Client: The target is the SMC-Scp complex subunit ScpB from Bacillota, possibly just one domain of it.

Target sequence: MERAELKRILEAILFAAGESVETERIAKNVGCDVDEIDDAARELMDELAFDRRGIRIVHLGNAYQMCSSGEMSEYVTKTLETRKPPKLSASQLETLTIIAYYQPATKAYVEQIRGVDSSYSVGALLNKHLIEEAGRLNVPGRPILYRTTPDFLRTFGLESIEDLPEIEKMQFGKIELPEEEKEGTEDEQENHGNFE

Starting minibinder: MKKKKLTPKKILRYMILFLLVAYLIPFFEEEGDFDPDSKESLEEVYEQIKEYFKEFDDDLDEDEEEEFREAFLQFYDYYIKKRKSQ

Co-folded model of the target and the binder:
């Protein structure tokens, strides 16, 4: 399939969806490889950004979503008023943080860390579509496992859960963060190896 | 320098701190007049983070407050750089 035609197809699908669409689903239904979808999406994303268009495409883990450009956020939010970021209480943010870092996680695990009942905050995060059920743990009781969603990534402006810093490796006054990538291919691990 | 091992409470503190940075910056961007490279915008985010942390009963001594602010600055810089590369 011609690259330009694939980009037109991607644009149409993501526009019509109005929500995130899994890359594998696009690839299956279009009849191409996931790598071809990723390459075409990257080109389209770069073109939209270079031309400073009012729309953009964001990569959310294994999915893509079309949305307004970040530069336009003030105008879009002010005009529409019906799409506002979820408001999060401190309790909800704490629960969400634990799930984001330790997913897949049970409610009991969240409660173990927080030291308080978390039924309400888990329920609220489910209703806001920031977390979702991710199966059940294979132990007596078969408790529900939770994970974050593409909506979580979009809300927090992240492309992947791996963008979360590894806090447990922090040292006094400094934290160990992933190396800053260069444009394009520098996200490849080991190609640089500069940890000092 | 390395003076203290991170306790489970400190680990959670800094996890929450990063999530707050990632949550609040898009919020401030929506209100306009936000310049992520300006000191004024950075301080507005930090003040809002401190308001959130009043609800966590996480009393910080002077050294911990300094560490907290340094972590914030690193997370803020990391997050802004990530956003610019996207």
């Amino acid at each position: 399939m011609e690259r330009a035609e694939l980009k037109r197809i991607l644009e149409a699908i993501l526009f019509a969806a109005g929500e995130s669409v899994e890359t594998e689903r696009i690839a299956k239904n279009v009849g191409c490889d996931v790598d071809e979808i990723d390459d075409a999406a990257r080109e389209l994303m770069d073109e939209l950004a270079f031309d400073r268009r009012g729309i953009r495409i964001v990569h959310l883990g294994n999915a893509y979503q079309m949305c307004s450009s970040g530069e336009m956020s003030e105008y879009v939010t002010k005009t529409l008023e019906t799409r506002k970021p979820p408001k999060l209480s401190a309790s909800q943010l704490e629960t969400l943080t634990i799930i984001a870092y330790y997913q897949p996680a049970t409610k009991a695990y969240v409660e173990q860390i927080r030291g308080v009942d978390s039924s309400y905050s888990v329920g609220a995060l489910l209703n806001k579509h920031l977390i979702e059920e991710a199966g059940r743990l294979n132990v007596p009781g078969r408790p529900i496992l939770y994970r974050t969603t593409p909506d979580f990534l979009r809300t927090f402006g992240l492309e992947s859960i791996e963008d979360l810093p590894e806090i447990e490796k922090m040292q006094f006054g400094k934290i160990e963060l992933p190396e800053e990538e260069k444009e394009g291919t520098e996200d490849e691990q080991e190609n640089h190896g500069n940890f000092e | 320098m390395k003076k203290k091992k991170l306790t489970p409470k400190k680990i959670l503190r800094y996890m929450i701190l990063f999530l707050l940075v990632a949550y609040l910056i898009p919020f401030f961007e929506e209100e306009g007049d936000f310049d992520p490279d300006s000191k004024e915008s950075l301080e507005e985010v930090y003040e809002q983070i401190k308001e959130y942390f009043k609800e966590f009963d996480d009393d910080l001594d002077e050294d911990e407050e300094e560490e907290f602010r340094e972590a914030f600055l690193q997370f803020y810089d990391y997050y802004i750089k990530k956003r610019k590369s996207q």

Consultant: All structures and binding outcomes here are computed predictions, and none comes from an assay.

Client: The first variant is M1L, at the binder's N-terminus, where the methionine has no lasting contact with the target. What happens?

Consultant: Predicted affinity is essentially unchanged. Leucine finds no partner either, so the starting design remains the reference, the design each variant is built on and compared with.

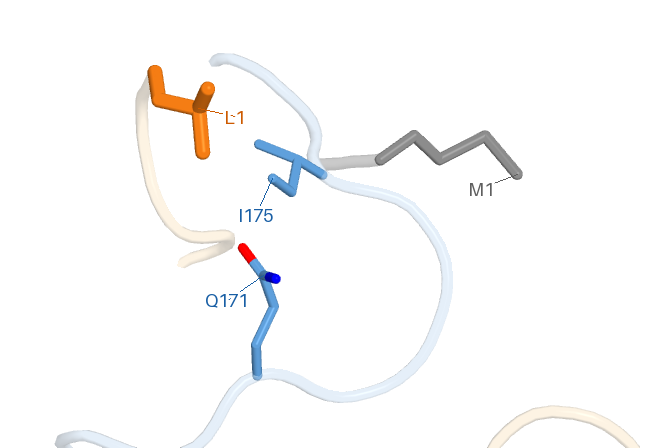
M1L near target Q171 and I175, with the old binder overlaid on the new pose, the old side chain gray, the new one orange and target residues blue. Dashes in these pictures mark polar contacts in a single prediction; the description keeps to bonds found in a majority of the models.

Client: What about M15Q? M15, in the binder's first helix, rests against target Y101, Y102 and I167.

Consultant: The modelled interface holds level, and the mutation is not kept. Glutamine reaches the same residues and hydrogen bonds to target Y102, while binder F18 picks up target L158. A flexible, unbranched side chain seems to fit here, with the new bond perhaps offsetting the cost of burying an amide.

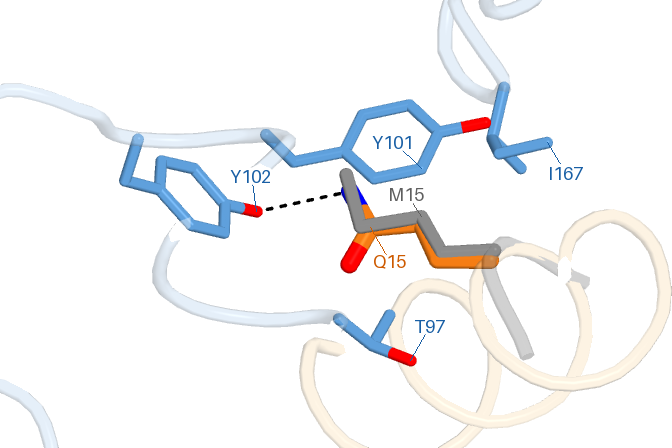
M15Q with target T97, Y101, Y102 and I167.

Client: R83L changes a residue in the binder's third helix that only grazes target G157. Does it matter?

Consultant: It is computed to be neutral, so R83 stays. Leucine grazes the same glycine. Elsewhere, binder I16 gains target L93 and binder Y79 loses target L158. The arginine's charge apparently contributes little.

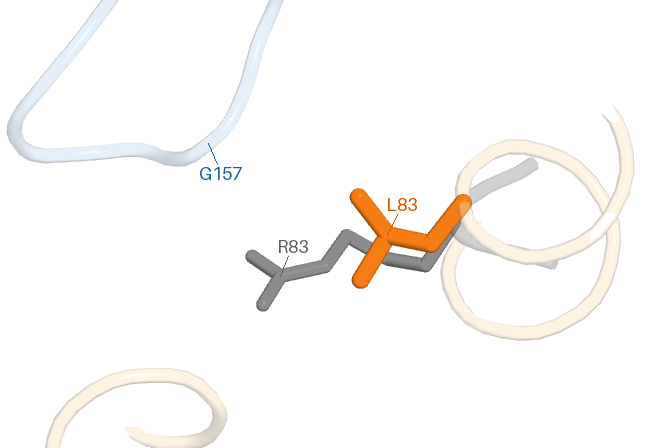
R83L beside target G157.

Client: And M1S, replacing the unengaged first methionine with a small polar residue?

Consultant: Predicted affinity hardly moves, and the reference stands. Serine also stays clear of the target. A hydrogen bond appears between binder Q86 and the backbone of target G157, without evident benefit.

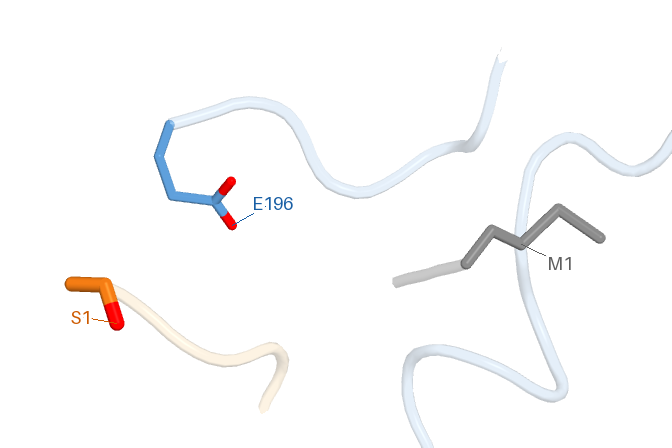
M1S near target E196, with the old binder overlaid on the new pose.

Client: Next is E30Y. This glutamate in the first helix lies against target P85.

Consultant: The modelled interface improves, and this variant becomes the reference. Tyrosine keeps P85 and extends to target T77 and K84. Its ring probably covers the proline and the hydrocarbon part of the lysine better than a carboxylate, which prefers to stay in water.

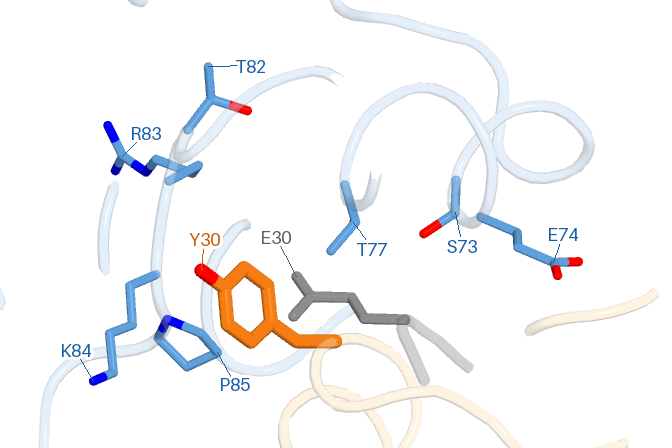
E30Y with target S73, E74, T77, T82, R83, K84 and P85.

Client: How does A71E/Y79F fare? Both are in the third helix. A71 brushes target M170 and I175, while Y79 contacts target F156 and L158 and hydrogen bonds to the F156 backbone.

Consultant: Predicted affinity decreases sharply, and neither mutation is kept. E71 touches I175 and bonds to the backbone of target G173. F79, lacking the hydroxyl, retains only L158. Binder F75 also loses target P165, binder Y78 its bond to the target D163 backbone, and binder R83 its touch on target G157. Losing the hydroxyl may loosen this helix, or a charge beside nonpolar residues may disturb it. The pair cannot separate those explanations.

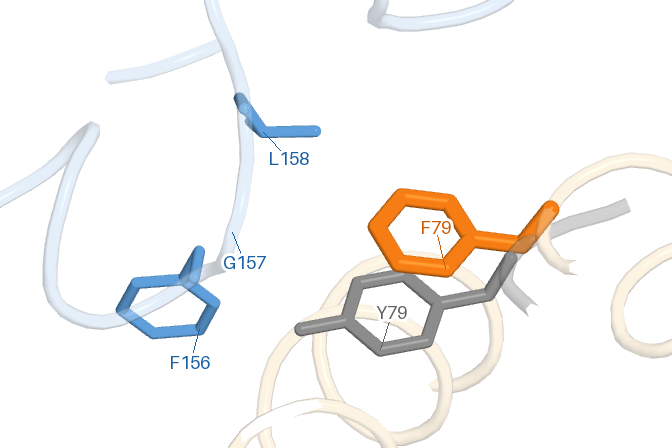
Y79F with target F156, G157 and L158.

Client: E55K reverses a charge in the second helix, where the glutamate leans on target A90. What follows?

Consultant: No real change in the modelled interface, so E55 remains. Lysine only skims A90. An alanine offers no charge to pair with, which may explain why either sign is tolerated.

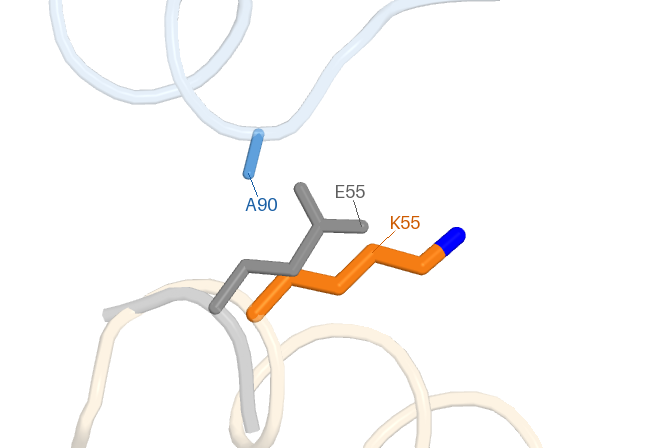
E55K beside target A90.

Client: What does I16T do? This first-helix isoleucine sits against target E94 and T97.

Consultant: It is computed to make little difference and is not adopted. The smaller threonine keeps just a faint contact with T97. Binder Y52 gains target L93 and binder Y78 gains target P165, while binder I11 loses target I167. Those adjustments may balance out, or the bulk of I16 may simply be dispensable.

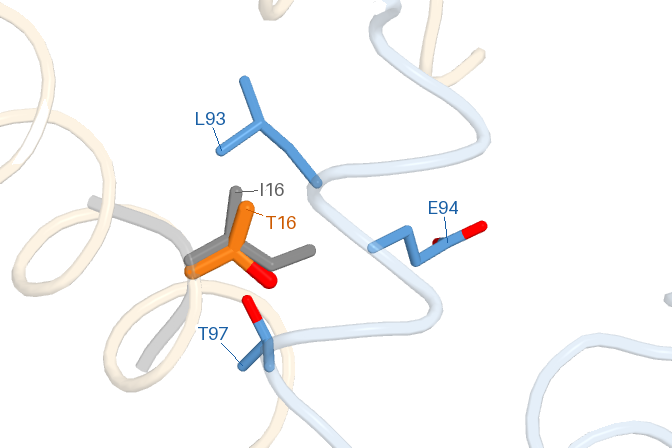
I16T with target L93, E94 and T97.

Client: M1L comes up again, now alongside Y30, with the methionine still away from the target.

Consultant: Predicted affinity stays where it was, as does the reference. Leucine remains unengaged. Binder Y52 gains target L93, but a terminal mutation offers no obvious explanation for that.

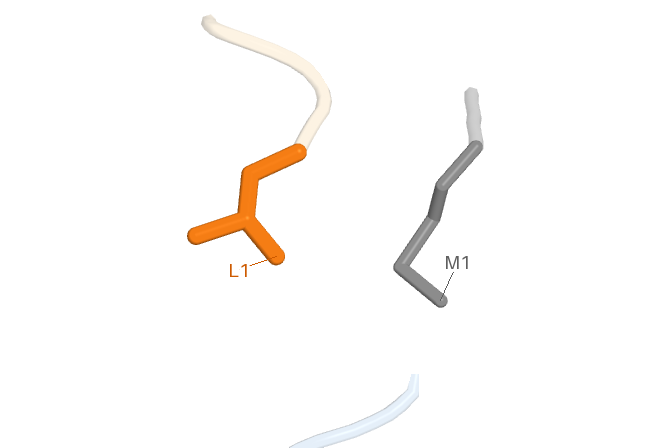
M1L with the old binder overlaid on the new pose and no target residue near enough to draw.

Client: What about Q74Y? In the third helix, Q74 contacts target I175 and hydrogen bonds to the backbone of target G173 and I175.

Consultant: The modelled interface is about as good as before, and Q74 is retained. Tyrosine gives up those bonds and settles against target M170. Bonds to this loop may be worth little, since water can supply them too.

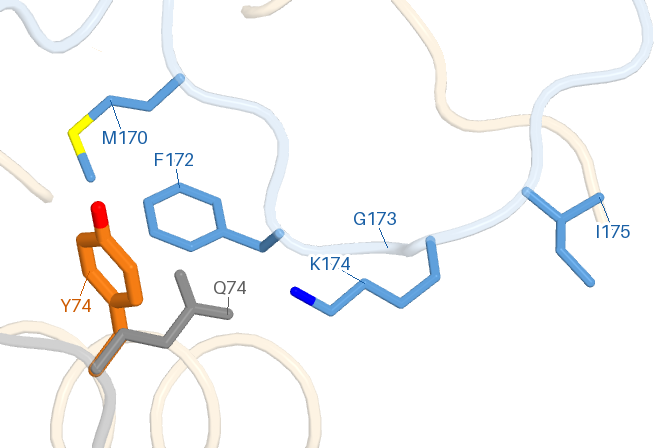
Q74Y with target M170, F172, G173, K174 and I175.

Client: A22Q lengthens a first-helix residue that sits against target F156. What is the result?

Consultant: It is computed to be unfavorable, and alanine stays. Glutamine still meets F156, but the binder shifts. Its Y30 loses target P85, its F75 loses target P165, and its Y79 no longer bonds to the F156 backbone. New contacts from binder I16 to target L93 and binder Q74 to target F172 do not compensate. There is probably too little room for a long polar side chain.

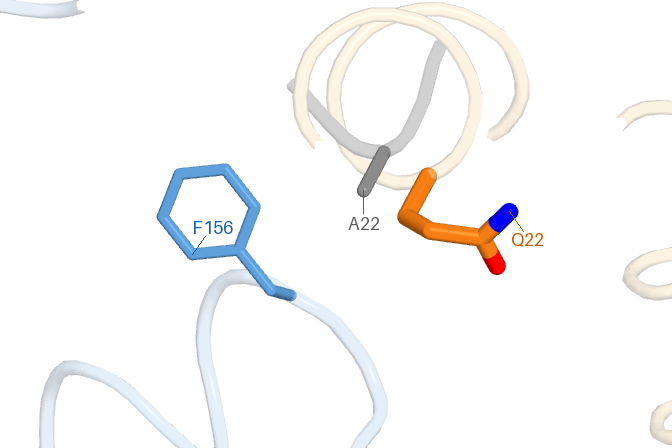
A22Q against target F156.

Client: Now I16Q/F75D. I16 touches target E94 and T97, and F75, in the third helix, lies against target P165, I167 and I175.

Consultant: The modelled interface deteriorates severely, so both are dropped. Q16 keeps the isoleucine's partners, but D75 has only a glancing contact with P165. The binder moves, its I11 leaving target I167 and E168 and its Y79 losing the bond to target F156. I suspect the charge replacing a ring on a hydrophobic patch, especially as position 16 tolerates threonine, but neither mutation is tested alone.

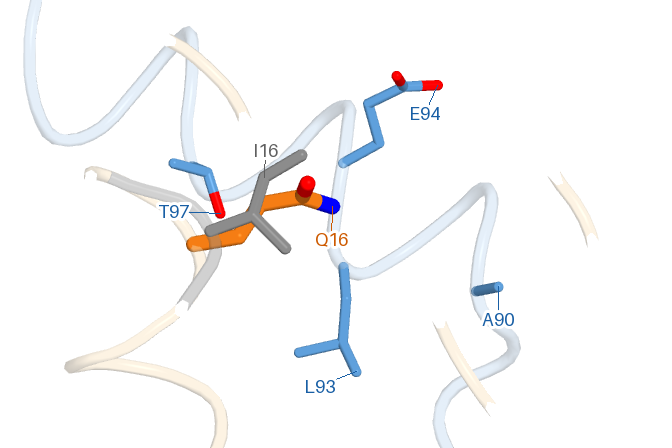
I16Q with target A90, L93, E94 and T97.

Client: Y23F removes a hydroxyl in the first helix. Y23 contacts target L88 and F156 and hydrogen bonds to the backbone of target P86 and L88.

Consultant: Predicted affinity is much the same, and the reference keeps Y23. Phenylalanine loses the bonds but holds both L88 and F156, while binder R83 slips off target G157. The ring seems to do most of the work here.

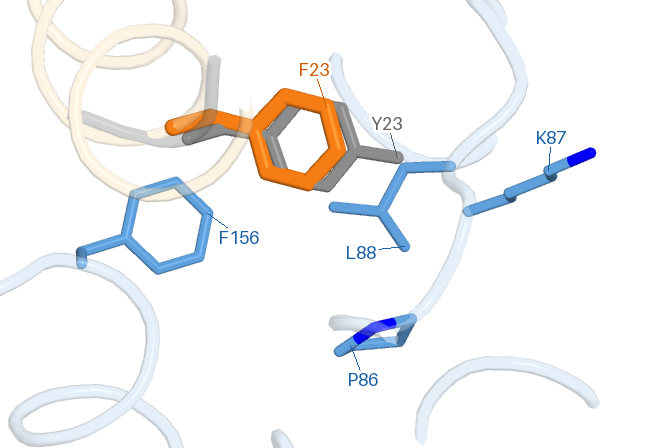
Y23F with target P86, K87, L88 and F156.

Client: And A22Q/Y52T? A22 faces target F156, while Y52, in the second helix, touches target A90 and bonds to the backbone of target L88.

Consultant: Predicted affinity decreases, and the pair is set aside. Q22 stays on F156, T52 loses touch with the target, and the binder again shifts. Its L12, Y30 and E55 lose target I98, K84 and A90 respectively, although its L6, I16 and Y23 gain target F172, L93 and T155. A22Q is unfavorable by itself, so this does not establish a cost for Y52T.

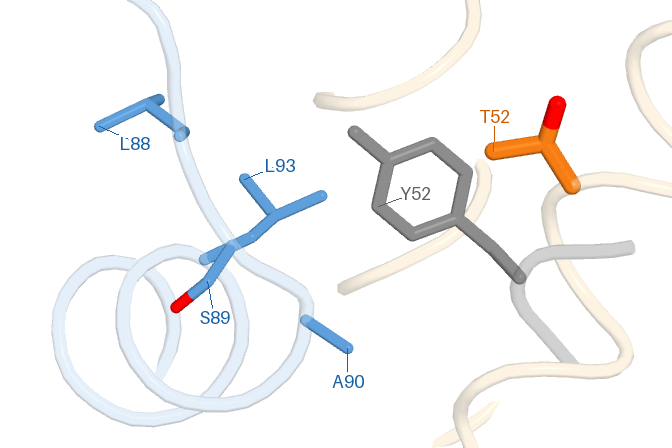
Y52T with target L88, S89, A90 and L93.

Client: L19I/F27L changes two first-helix residues. L19 is surrounded by target L96, T97, F152 and F156, and F27 rests on target P85. How does it do?

Consultant: The pair is computed to be favorable and joins Y30 in the new reference. I19 keeps T97 and F156, trading L96 and F152 for target Y101, and L27 stays on P85. Binder Y52 gains target L93, while binder I16 loses target E94 and binder L20 loses L93. Isoleucine's earlier branch may suit this hydrophobic site, or the smaller L27 may sit more easily near Y30. The contacts do not settle which mutation deserves the credit.

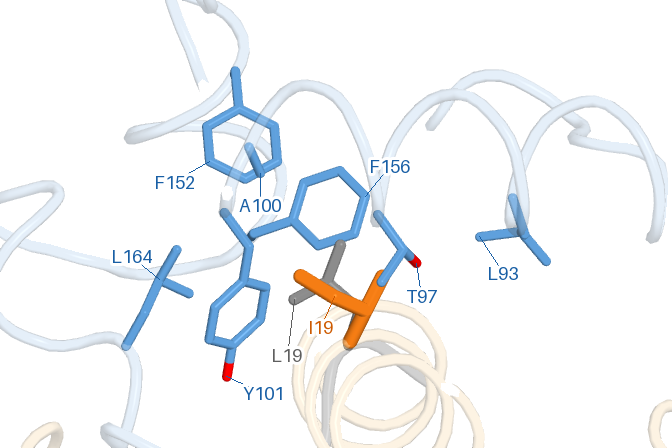
L19I with target L93, T97, A100, Y101, F152, F156 and L164.

Client: What of L42R/Q74E? L42, in the second helix, does not engage the target, and Q74 now only brushes target K174 and I175.

Consultant: The modelled interface neither gains nor loses appreciably, and the reference is unchanged. R42 stays off the target, and E74 contacts I175 without a salt bridge to K174. Binder K4 gains target F172 as binder Y14 loses it, and binder L6 and Y14 gain target M170 as binder F75 loses it. Binder R83 also leaves target G157. The target's loop seems mostly to exchange partners.

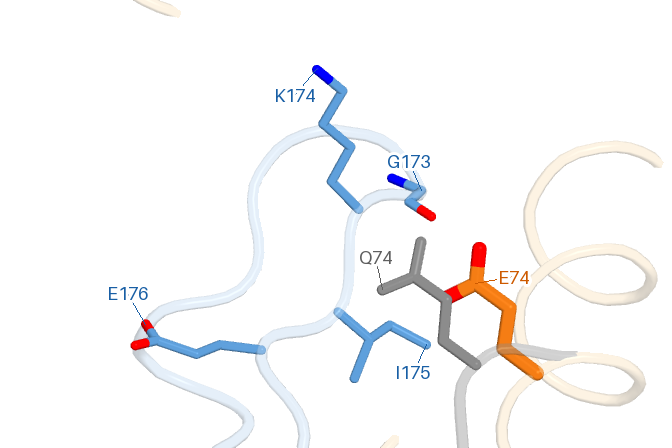
Q74E with target G173, K174, I175 and E176.

Client: E67S/Q74R is in the third helix, where E67 lies against target F172 and Q74 skims target K174 and I175.

Consultant: The computed effect is neutral, so neither is carried forward. S67 lightly touches target G173, and R74 just reaches target M170. With aromatic, acidic and basic residues all tolerated at position 74, this loop appears undemanding.

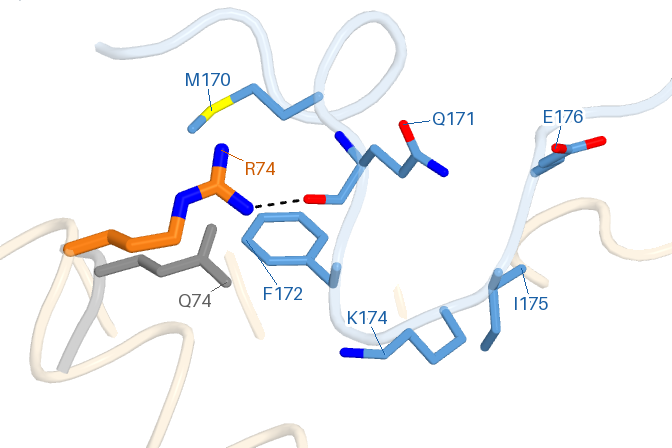
Q74R with target M170, Q171, F172, K174, I175 and E176.

Client: What happens with M15F? The methionine still rests against target Y101, Y102 and I167.

Consultant: The modelled interface deteriorates, and M15 stays. Phenylalanine has the same partners, so the contacts alone do not explain it. Since glutamine is tolerated, this site may need a slender, flexible chain more than a large hydrophobic ring.

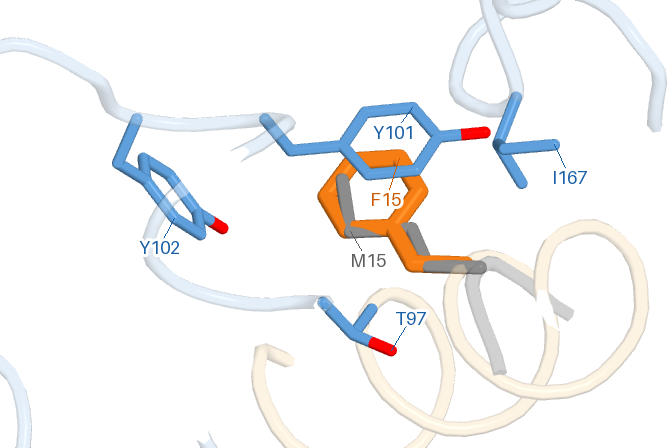
M15F with target T97, Y101, Y102 and I167.

Client: Which design is best overall?

Consultant: The one carrying L19I/F27L/E30Y. Its predicted affinity is higher than the starting design's, and its interface is modelled with confidence.

Final sequence: MKKKKLTPKKILRYMILFILVAYLIPLFEYEGDFDPDSKESLEEVYEQIKEYFKEFDDDLDEDEEEEFREAFLQFYDYYIKKRKSQ

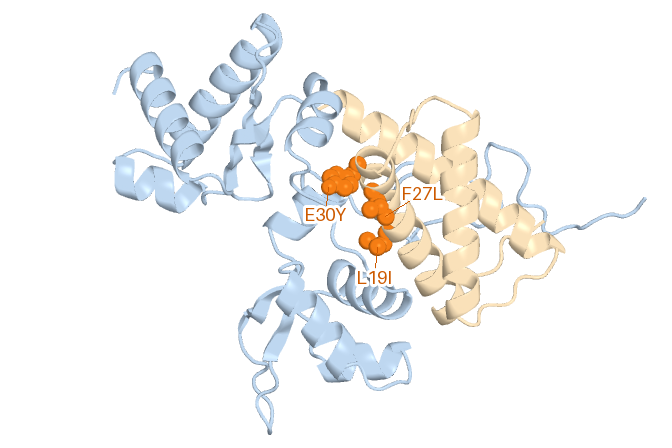
The whole final complex, with the target pale blue, the binder pale orange and side chains that differ from the start as orange spheres.

Client: So what does this target want from a binder?

Consultant: The predictions favor a closely fitted, largely nonpolar face on the binder's first helix. That means a flexible chain at 15 against target Y101, Y102 and I167, an aliphatic residue at 19 against target T97 and F156, a small one at 22 and a ring at 23, both also against F156. Tyrosine at 30 is favored over the target's K84 and P85, and I19 and L27 are supported as a pair.

In the third helix, the predictions favor keeping F75 on target P165 and I167, and Y79 bonded to the target F156 backbone, though that evidence comes from double mutations. Binder F18, Y52, F56, Y78 and K82 also contact the target, the last through a salt bridge with its D163, but their individual worth is unresolved.

Binder positions 1, 55, 74 and 83 accept the changes tried without predicted gain, and an extra hydrogen bond is no guarantee of improvement. The predictions argue against a long polar residue at 22, phenylalanine at 15 and, less certainly, new acidic residues at 71 or 75 beside the target's nonpolar surface.